# Substitutions in a minibinder against a DUF6968 protein

A cysteine sits on a strand of the target site, among loops and helices that mix greasy and charged side chains. The target is a DUF6968 domain-containing protein from *Pseudoalteromonas*, and the binder has 85 residues. All structures and binding outcomes here are computed, with no measurements behind them.

Target sequence: MNELAPISNIFSTLIASREFELFNCTGTEKVTVEIGTPVNDVETVSGYDWRCPIKIIIGSKIINDRACGVDSFQALSIAMNQLIKLRLETIAQEKEATIRLYSEEYDFEL

Starting binder: GKKNLSKEDLEIVKEKLIEKLKEIKEEGKENENYDQLRRKAEQELLKLVEEYNLSEEDIKKVGKARDKFRLKNPNFGFQPSPLSQ

In silico complex, binder last:
């Protein structure tokens, strides 16, 4: 037991979805974020931790990711409150875009 | 099988683990993602398992102390892993 298994990014059953818009000088692009059911498959020395998968869909691109926690509440909370924000902000910065929700500028609160 | 530690000795092991987790949190807060910090933290727990020859029951109890620490420190190793496609 010297090496822990890699953490999976495999998406689970969809439980929530939100569509954002990335707006810049070239126009508007849809970004869909999906949250999957937390999964208890993150190997630890004392048992298993939880991961909360997310999926980010931008045109034909699909990005699979996950947040982790000691239980499903923590994994879900981190995914919803921290991971999605970080990934969307990174994508927006790379595209020199602002994030919009329902056609209004959206600012993630911490 | 392996013998359970006394209550006093088990608390010493838990305290040693928590001390190591605090060190890992402080050292890694700027540049390490969750997976890196998780692996470091789990390696420290494994070292304690071997050093104290912990039973399965005691490993679970020490694991609960780890869980309690991580609940109190929700940003421990939060930085996301690199994106993959």
């Amino acid at each position: 037991m010297n090496e822990l298994a890699p953490i999976s990014n495999i998406f689970s059953t969809l439980i929530a979805s939100r569509e954002f818009e990335l707006f810049n000088c070239t126009g508007t692009e849809k970004v869909t974020v999906e949250i999957g059911t937390p999964v208890n498959d993150v190997e630890t020395v004392s048992g298993y931790d939880w991961r909360c998968p997310i999926k980010i869909i931008i045109g034909s691109k699909i990005i699979n990711d996950r947040a982790c926690g000691v239980d499903s509440f923590q994994a879900l909370s981190i995914a919803m409150n921290q991971l999605i924000k970080l990934r969307l902000e990174t994508i927006a910065q790379e595209k020199e875009a602002t994030i919009r929700l329902y056609s209004e500028e959206y600012d993630f609160e911490l | 099988g392996k013998k359970n530690l006394s209550k006093e000795d088990l608390e010493i092991v838990k305290e040693k683990l928590i001390e190591k987790l605090k060190e890992i949190k402080e050292e890694g807060k700027e540049n390490e993602n969750y997976d890196q910090l998780r692996r470091k933290a789990e390696q420290e727990l494994l070292k304690l398992v071997e050093e104290y020859n912990l039973s399965e029951e005691d490993i679970k109890k020490v694991g609960k102390a780890r869980d309690k620490f991580r609940l109190k420190n929700p940003n421990f190793g939060f930085q996301p892993s690199p994106l993959s496609q």

Each candidate carries substitutions in the best binder so far, the incumbent, and is compared with it. They carry forward only if the candidate takes over.

## Glu42 to Ile

What does Ile do at this second-helix position? It is predicted to diminish binding greatly. Like Glu, it lies against target Leu4, Thr44 and Val45, but it cannot hydrogen bond to the Val45 backbone. Losing that polar anchor is the likely cost.

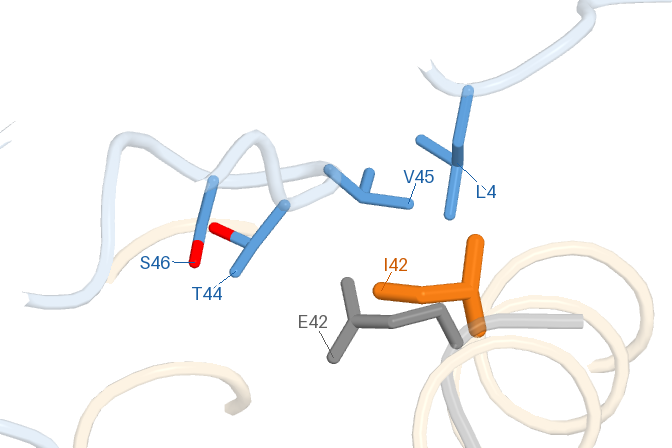
Glu42 to Ile near target Leu4, Thr44 and Val45, with the old side chain gray, the new orange and the target blue. Each close-up shows one of several predicted models, with close polar atoms joined by dashes; the discussion ignores those that don't recur across predictions.

## Phe78 to Leu

How does Leu fare in the binder's terminal loop? Predicted binding is about level. Leu keeps target Ile78 and Gln82 but loses Leu83, so an aromatic ring seems dispensable.

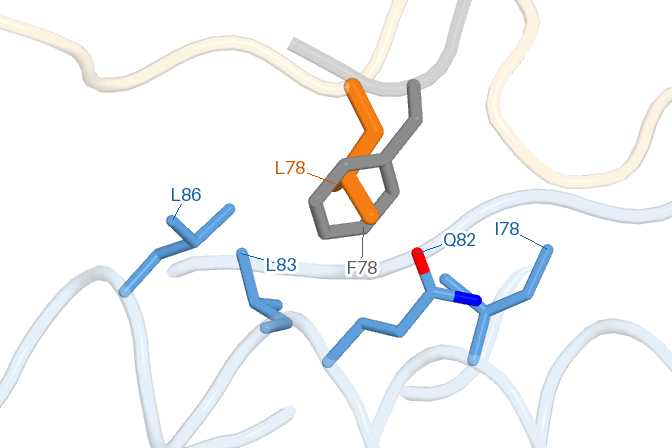
Phe78 to Leu near target Ile78, Gln82 and Leu83.

## Glu42 to Gln, Leu71 to Phe, Phe78 to Trp

What follows from an amide and two larger side chains? The candidate underperforms in silico. Gln keeps the bond to target Val45 and adds one to the Asn2 backbone, but leaves Thr44. Phe still meets target Val70, while Trp misses Leu83. No single substitution can be blamed.

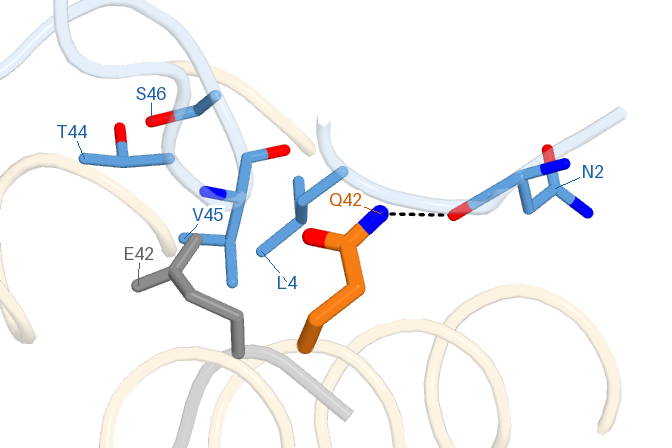
Glu42 to Gln near target Asn2, Thr44 and Val45.

## Leu46 to Phe

Does a ring here matter? Predicted binding hardly moves. Phe settles against target Met1 and Asn2, which Leu only grazes, but binder Phe78 trades target Gln82 and Leu83 for Cys68 and Gly69. The changes may cancel.

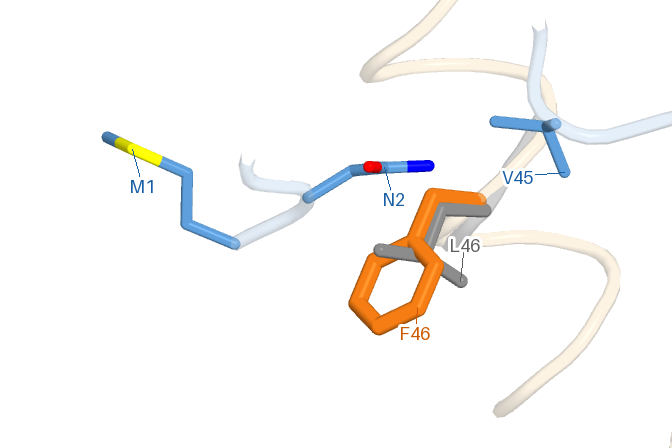
Leu46 to Phe near target Met1 and Asn2.

## Arg39 to Phe

What about exchanging this charge for a ring? The two perform alike in silico. Neither side chain holds a steady contact with the target from this spot on the second helix.

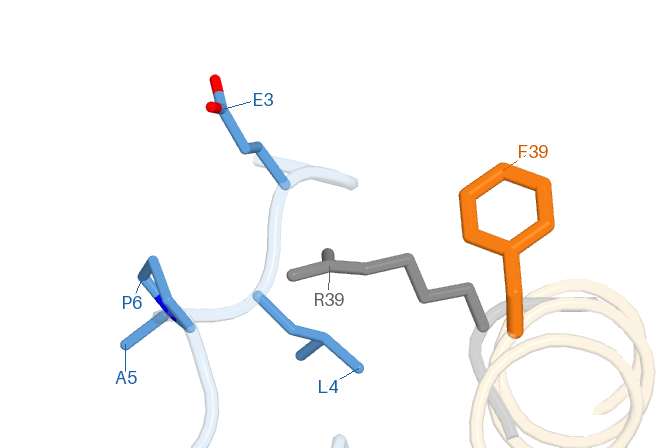
Arg39 to Phe near target Glu3, Leu4 and Ala5.

## Leu45 to Val

How does a shorter side chain do? It gives a poorer predicted binder. Both residues touch target Val45, but Val probably covers it less well, and its branching suits a helix less.

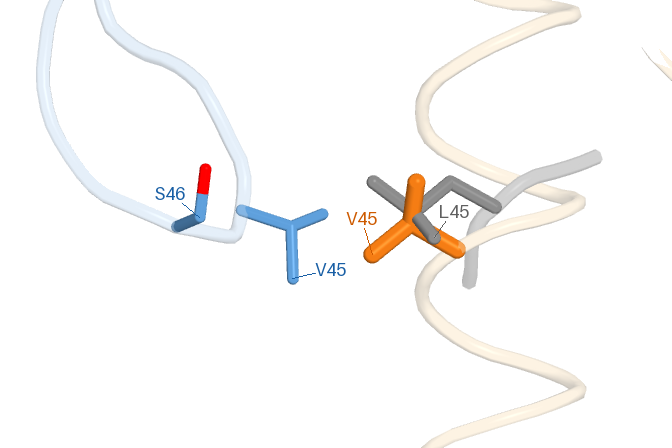
Leu45 to Val near target Val45 and Ser46.

## Arg39 to Glu, Leu45 to Phe, Gln79 to Ser

What do these three do together? They are predicted to boost binding, and the candidate becomes the incumbent. Phe spans target Val45 and Ser46, and binder Ile59 now reaches target Val45 too. Glu only brushes target Leu4, and Ser has no steady partner. Fuller hydrophobic cover is a plausible cause, though Phe is not tested alone.

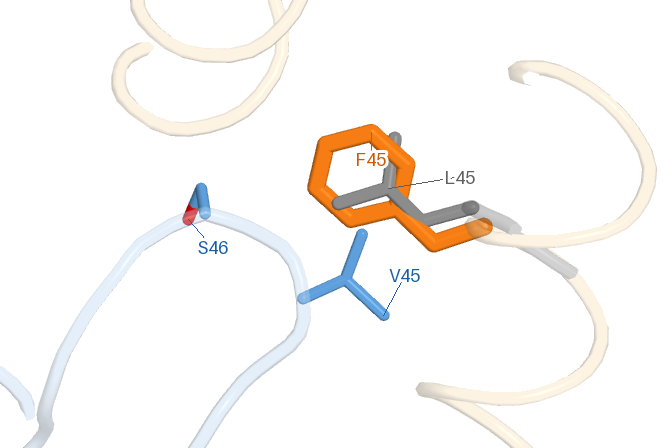
Leu45 to Phe near target Val45 and Ser46.

## Ser81 to Val

Does Val near the binder's tail make a difference? Predicted binding stays much the same. Both residues merely skim target Arg87, and binder Pro80 loses target Leu86 at no evident cost.

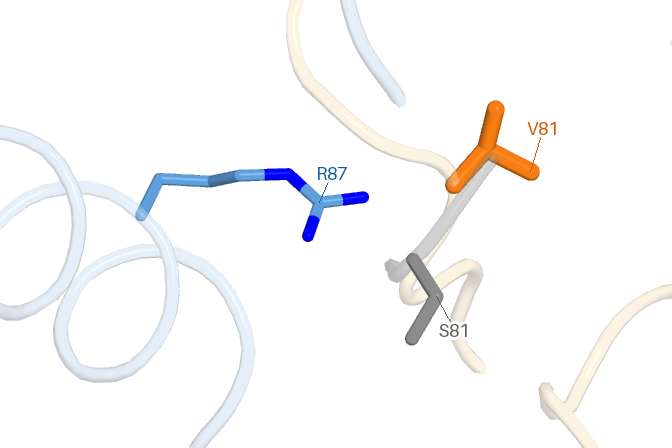
Ser81 to Val near target Arg87.

## Glu42 to Lys, Lys60 to Leu, Leu71 to Phe

How does this set compare? It is a poorer predicted binder. Lys42 bonds to the backbone of target Asn2 instead of Val45. On the third helix, Leu60 gives up a hydrogen bond to the target's Ser46 backbone, and Phe71 only grazes target Val70. Any of these could contribute.

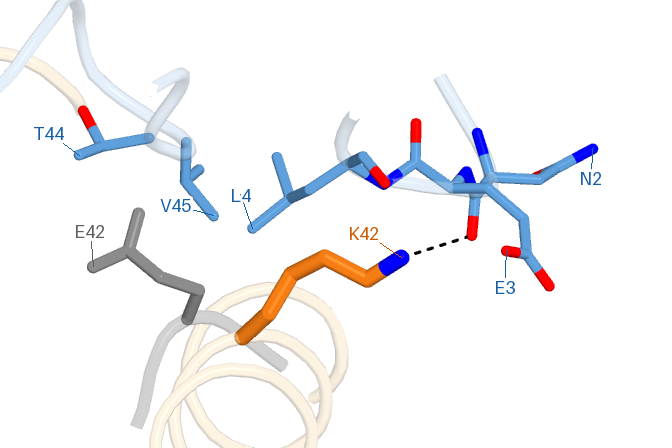
Glu42 to Lys near target Asn2, Thr44 and Val45.

## Leu71 to Met

What does a more flexible chain change? Little, in silico. Met rests on target Val70 as Leu does, apparently offering similar nonpolar cover.

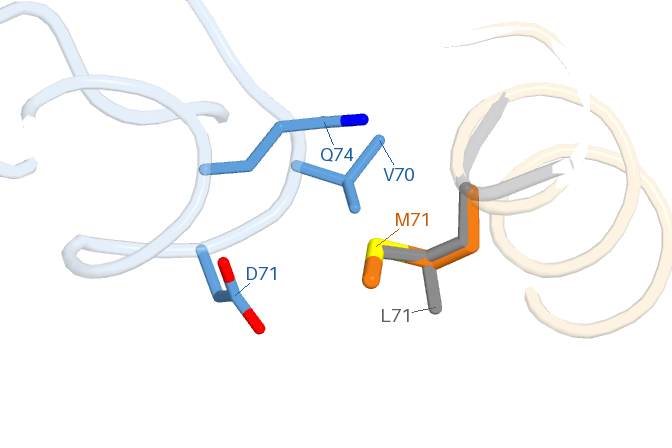
Leu71 to Met near target Val70 and Gln74.

## Ile59 to Met, Arg66 to Met, Phe78 to Val

What happens when these positions change at once? The candidate underperforms badly in silico. Met59 lets go of target Val45 and Ser46, and Met66 cannot keep the salt bridge to target Asp49. Val78 retains Gln82 but loses the target's Ile78, Leu83 and Leu86. The binder also shifts, and the damage cannot be apportioned.

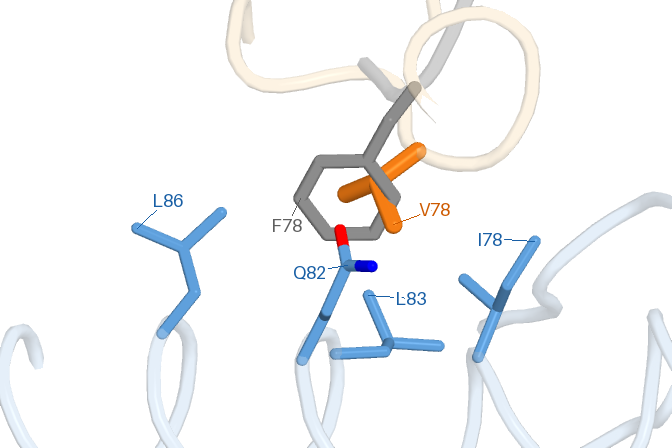
Phe78 to Val near target Ile78, Leu83 and Leu86.

## Arg38 to Gln, Pro74 to Ala, Leu83 to Tyr

Where does this trio land? It is an equally good predicted binder, or nearly so. Gln swaps Arg's contacts with target Leu4, Ile7 and Val42, and its backbone bonds to Ala5 and Glu43, for a hydrogen bond to Asp49. Ala stays peripheral, and Tyr leaves target Arg87. The contacts do not explain why so much loss is tolerated.

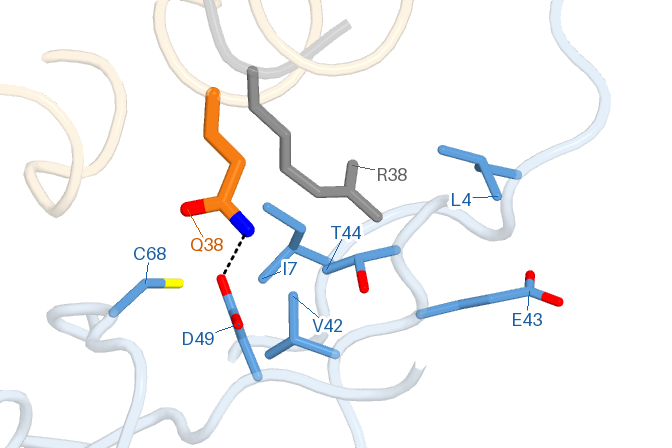
Arg38 to Gln near target Leu4, Ile7 and Asp49.

## Pro74 to Tyr

Does bulk at this loop position count? Predicted binding is essentially unchanged. Tyr, like Pro, makes only glancing contact with target Gln74, so its ring seems to go unused.

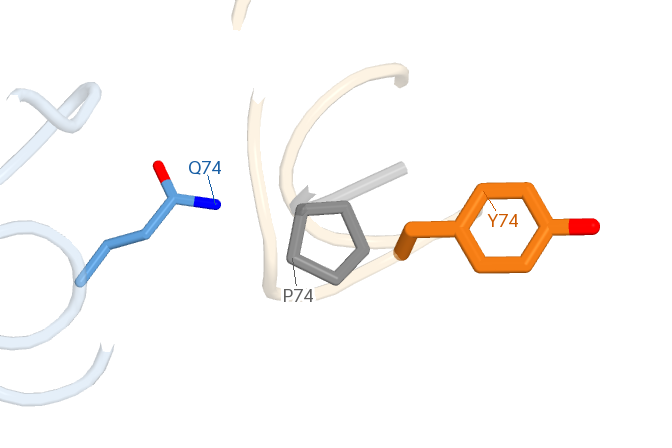
Pro74 to Tyr near target Gln74.

## Asn75 to Glu

What does an acid do in the loop? The candidate outperforms the incumbent in silico and replaces it. Glu forfeits Asn's hydrogen bond to target Gln82 and finds no steady partner. However, binder Gly77 now bonds backbone to backbone with target Cys68, and binder Pro74 meets target Ile78, while binder Tyr34 leaves target Ile7 and Cys68. The benefit may come from a reseated loop.

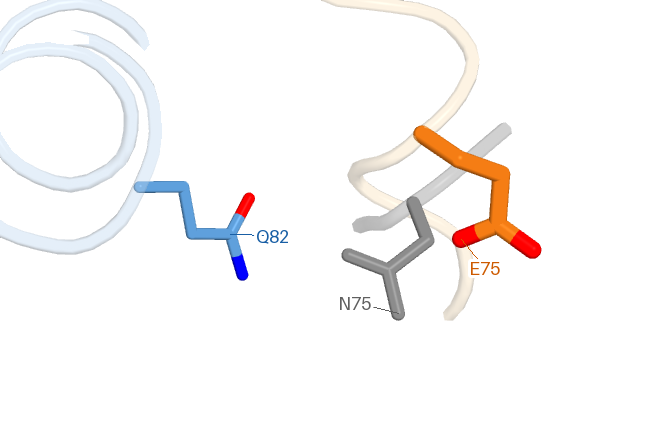
Asn75 to Glu near target Gln82.

## Phe78 to Leu

How does Leu fare in the current loop? It makes a better predicted binder and is carried forward. Leu keeps Phe's contacts with target Ile78, Gln82 and Leu86 and adds Leu83. The same substitution was neutral earlier, which suggests that its fit depends on how the loop sits.

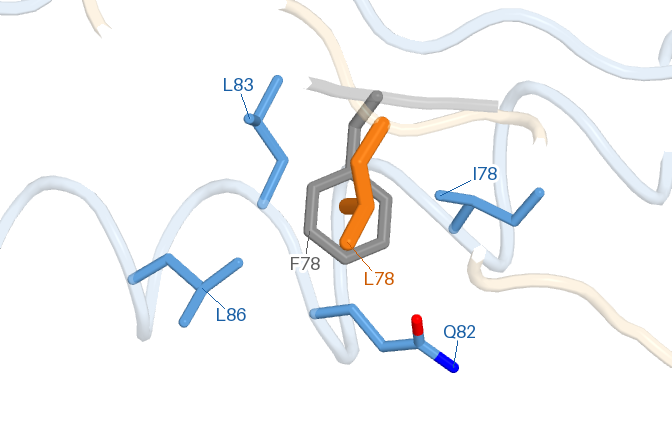
Phe78 to Leu near target Ile78, Leu83 and Leu86.

## Phe45 to Leu, Gly77 to Asn, Ser79 to Leu

What comes of changing helix and loop together? The set is predicted to diminish binding sharply. Leu45 loses target Ser46. Asn77 gains side-chain contacts, including a bond to target Gln74, but loses the backbone bond to Cys68. Ser79 has by now formed hydrogen bonds to target Asp65 and Arg87, and Leu keeps only the backbone link to Arg87. New packing apparently cannot repay these losses, though none is isolated.

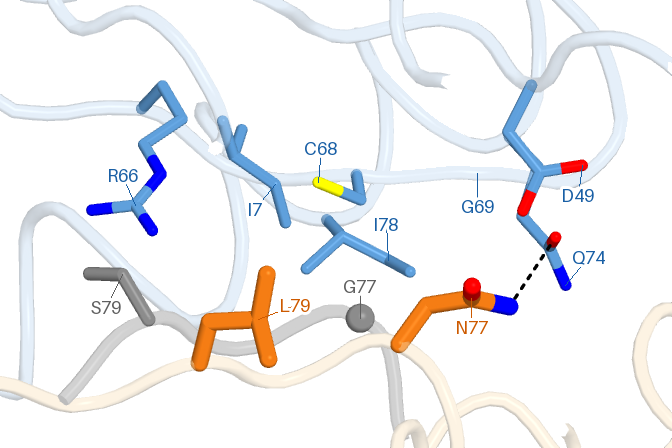
Gly77 to Asn and Ser79 to Leu near target Arg66, Cys68 and Gln74.

## Leu71 to Val

Does shortening this side chain matter? The candidate holds level in silico. Val draws back from target Val70 and Gln74, while binder Leu83 gains target Ile63 and Ile91, perhaps compensating.

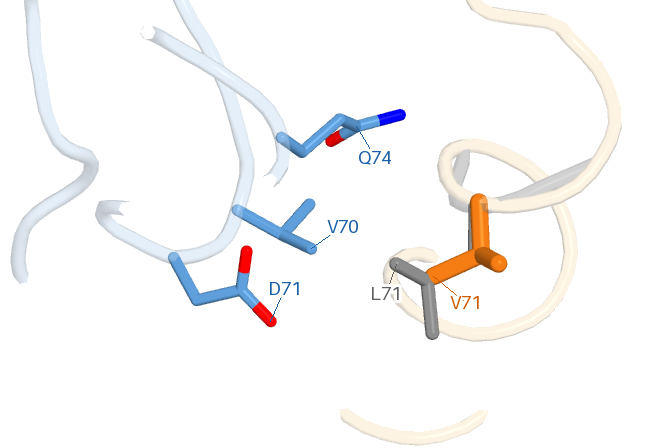
Leu71 to Val near target Val70 and Gln74.

## Leu46 to Lys

What does a positive charge do here? Predicted binding is about the same. Lys lies against target Met1 as Leu does, probably using its hydrocarbon stem.

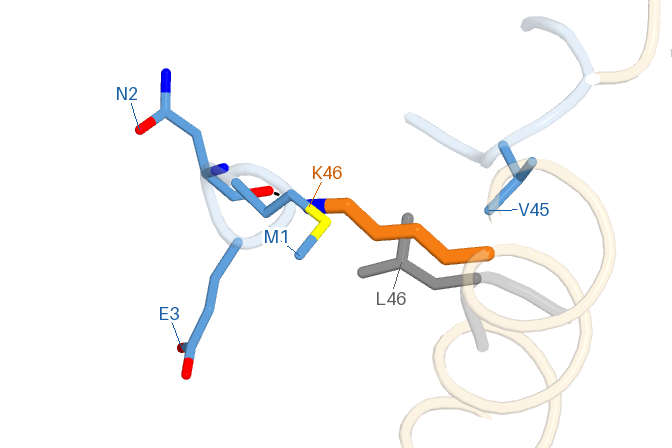
Leu46 to Lys near target Met1 and Asn2.

## The overall best

The final incumbent is a far better predicted binder than the start, with a confidently modelled interface. It carries Arg39 to Glu, Leu45 to Phe, Asn75 to Glu, Phe78 to Leu and Gln79 to Ser.

Final binder: GKKNLSKEDLEIVKEKLIEKLKEIKEEGKENENYDQLREKAEQEFLKLVEEYNLSEEDIKKVGKARDKFRLKNPEFGLSPSPLSQ

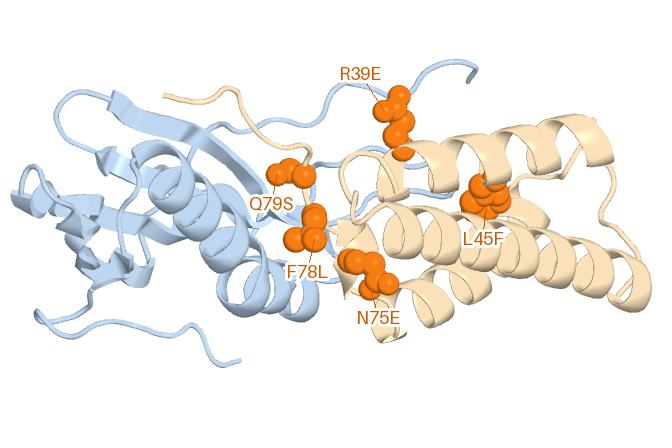
The final complex, with the target pale blue, the binder pale orange and substituted side chains as orange spheres.

## What this target wants

Around the target's Val45 loop, the predictions favor binder Glu42 bonding to the backbone, with ample hydrophobic cover from Phe45 and Ile59. They disfavor Ile at 42 and Val at 45. Binder Arg66 and Arg70 supply positive charge against target Asp49, though neither is tested alone.

In the binder's loop, the predictions favor Glu75, apparently for an indirect effect, and Leu78 against target Ile78, Leu83 and Leu86. Gly77 pairs with the target's Cys68 backbone, and small, polar Ser79 bonds to target Asp65 and Arg87. Enlarging these two or shrinking position 78 to Val looks risky, although that evidence comes from combined substitutions.

Binder positions 39, 46, 74 and 81 appear tolerant, and 71 accepts Leu, Met or Val. Across these predictions, extra bulk at the rim brings little, while trading polar anchors for greasy side chains is generally best avoided.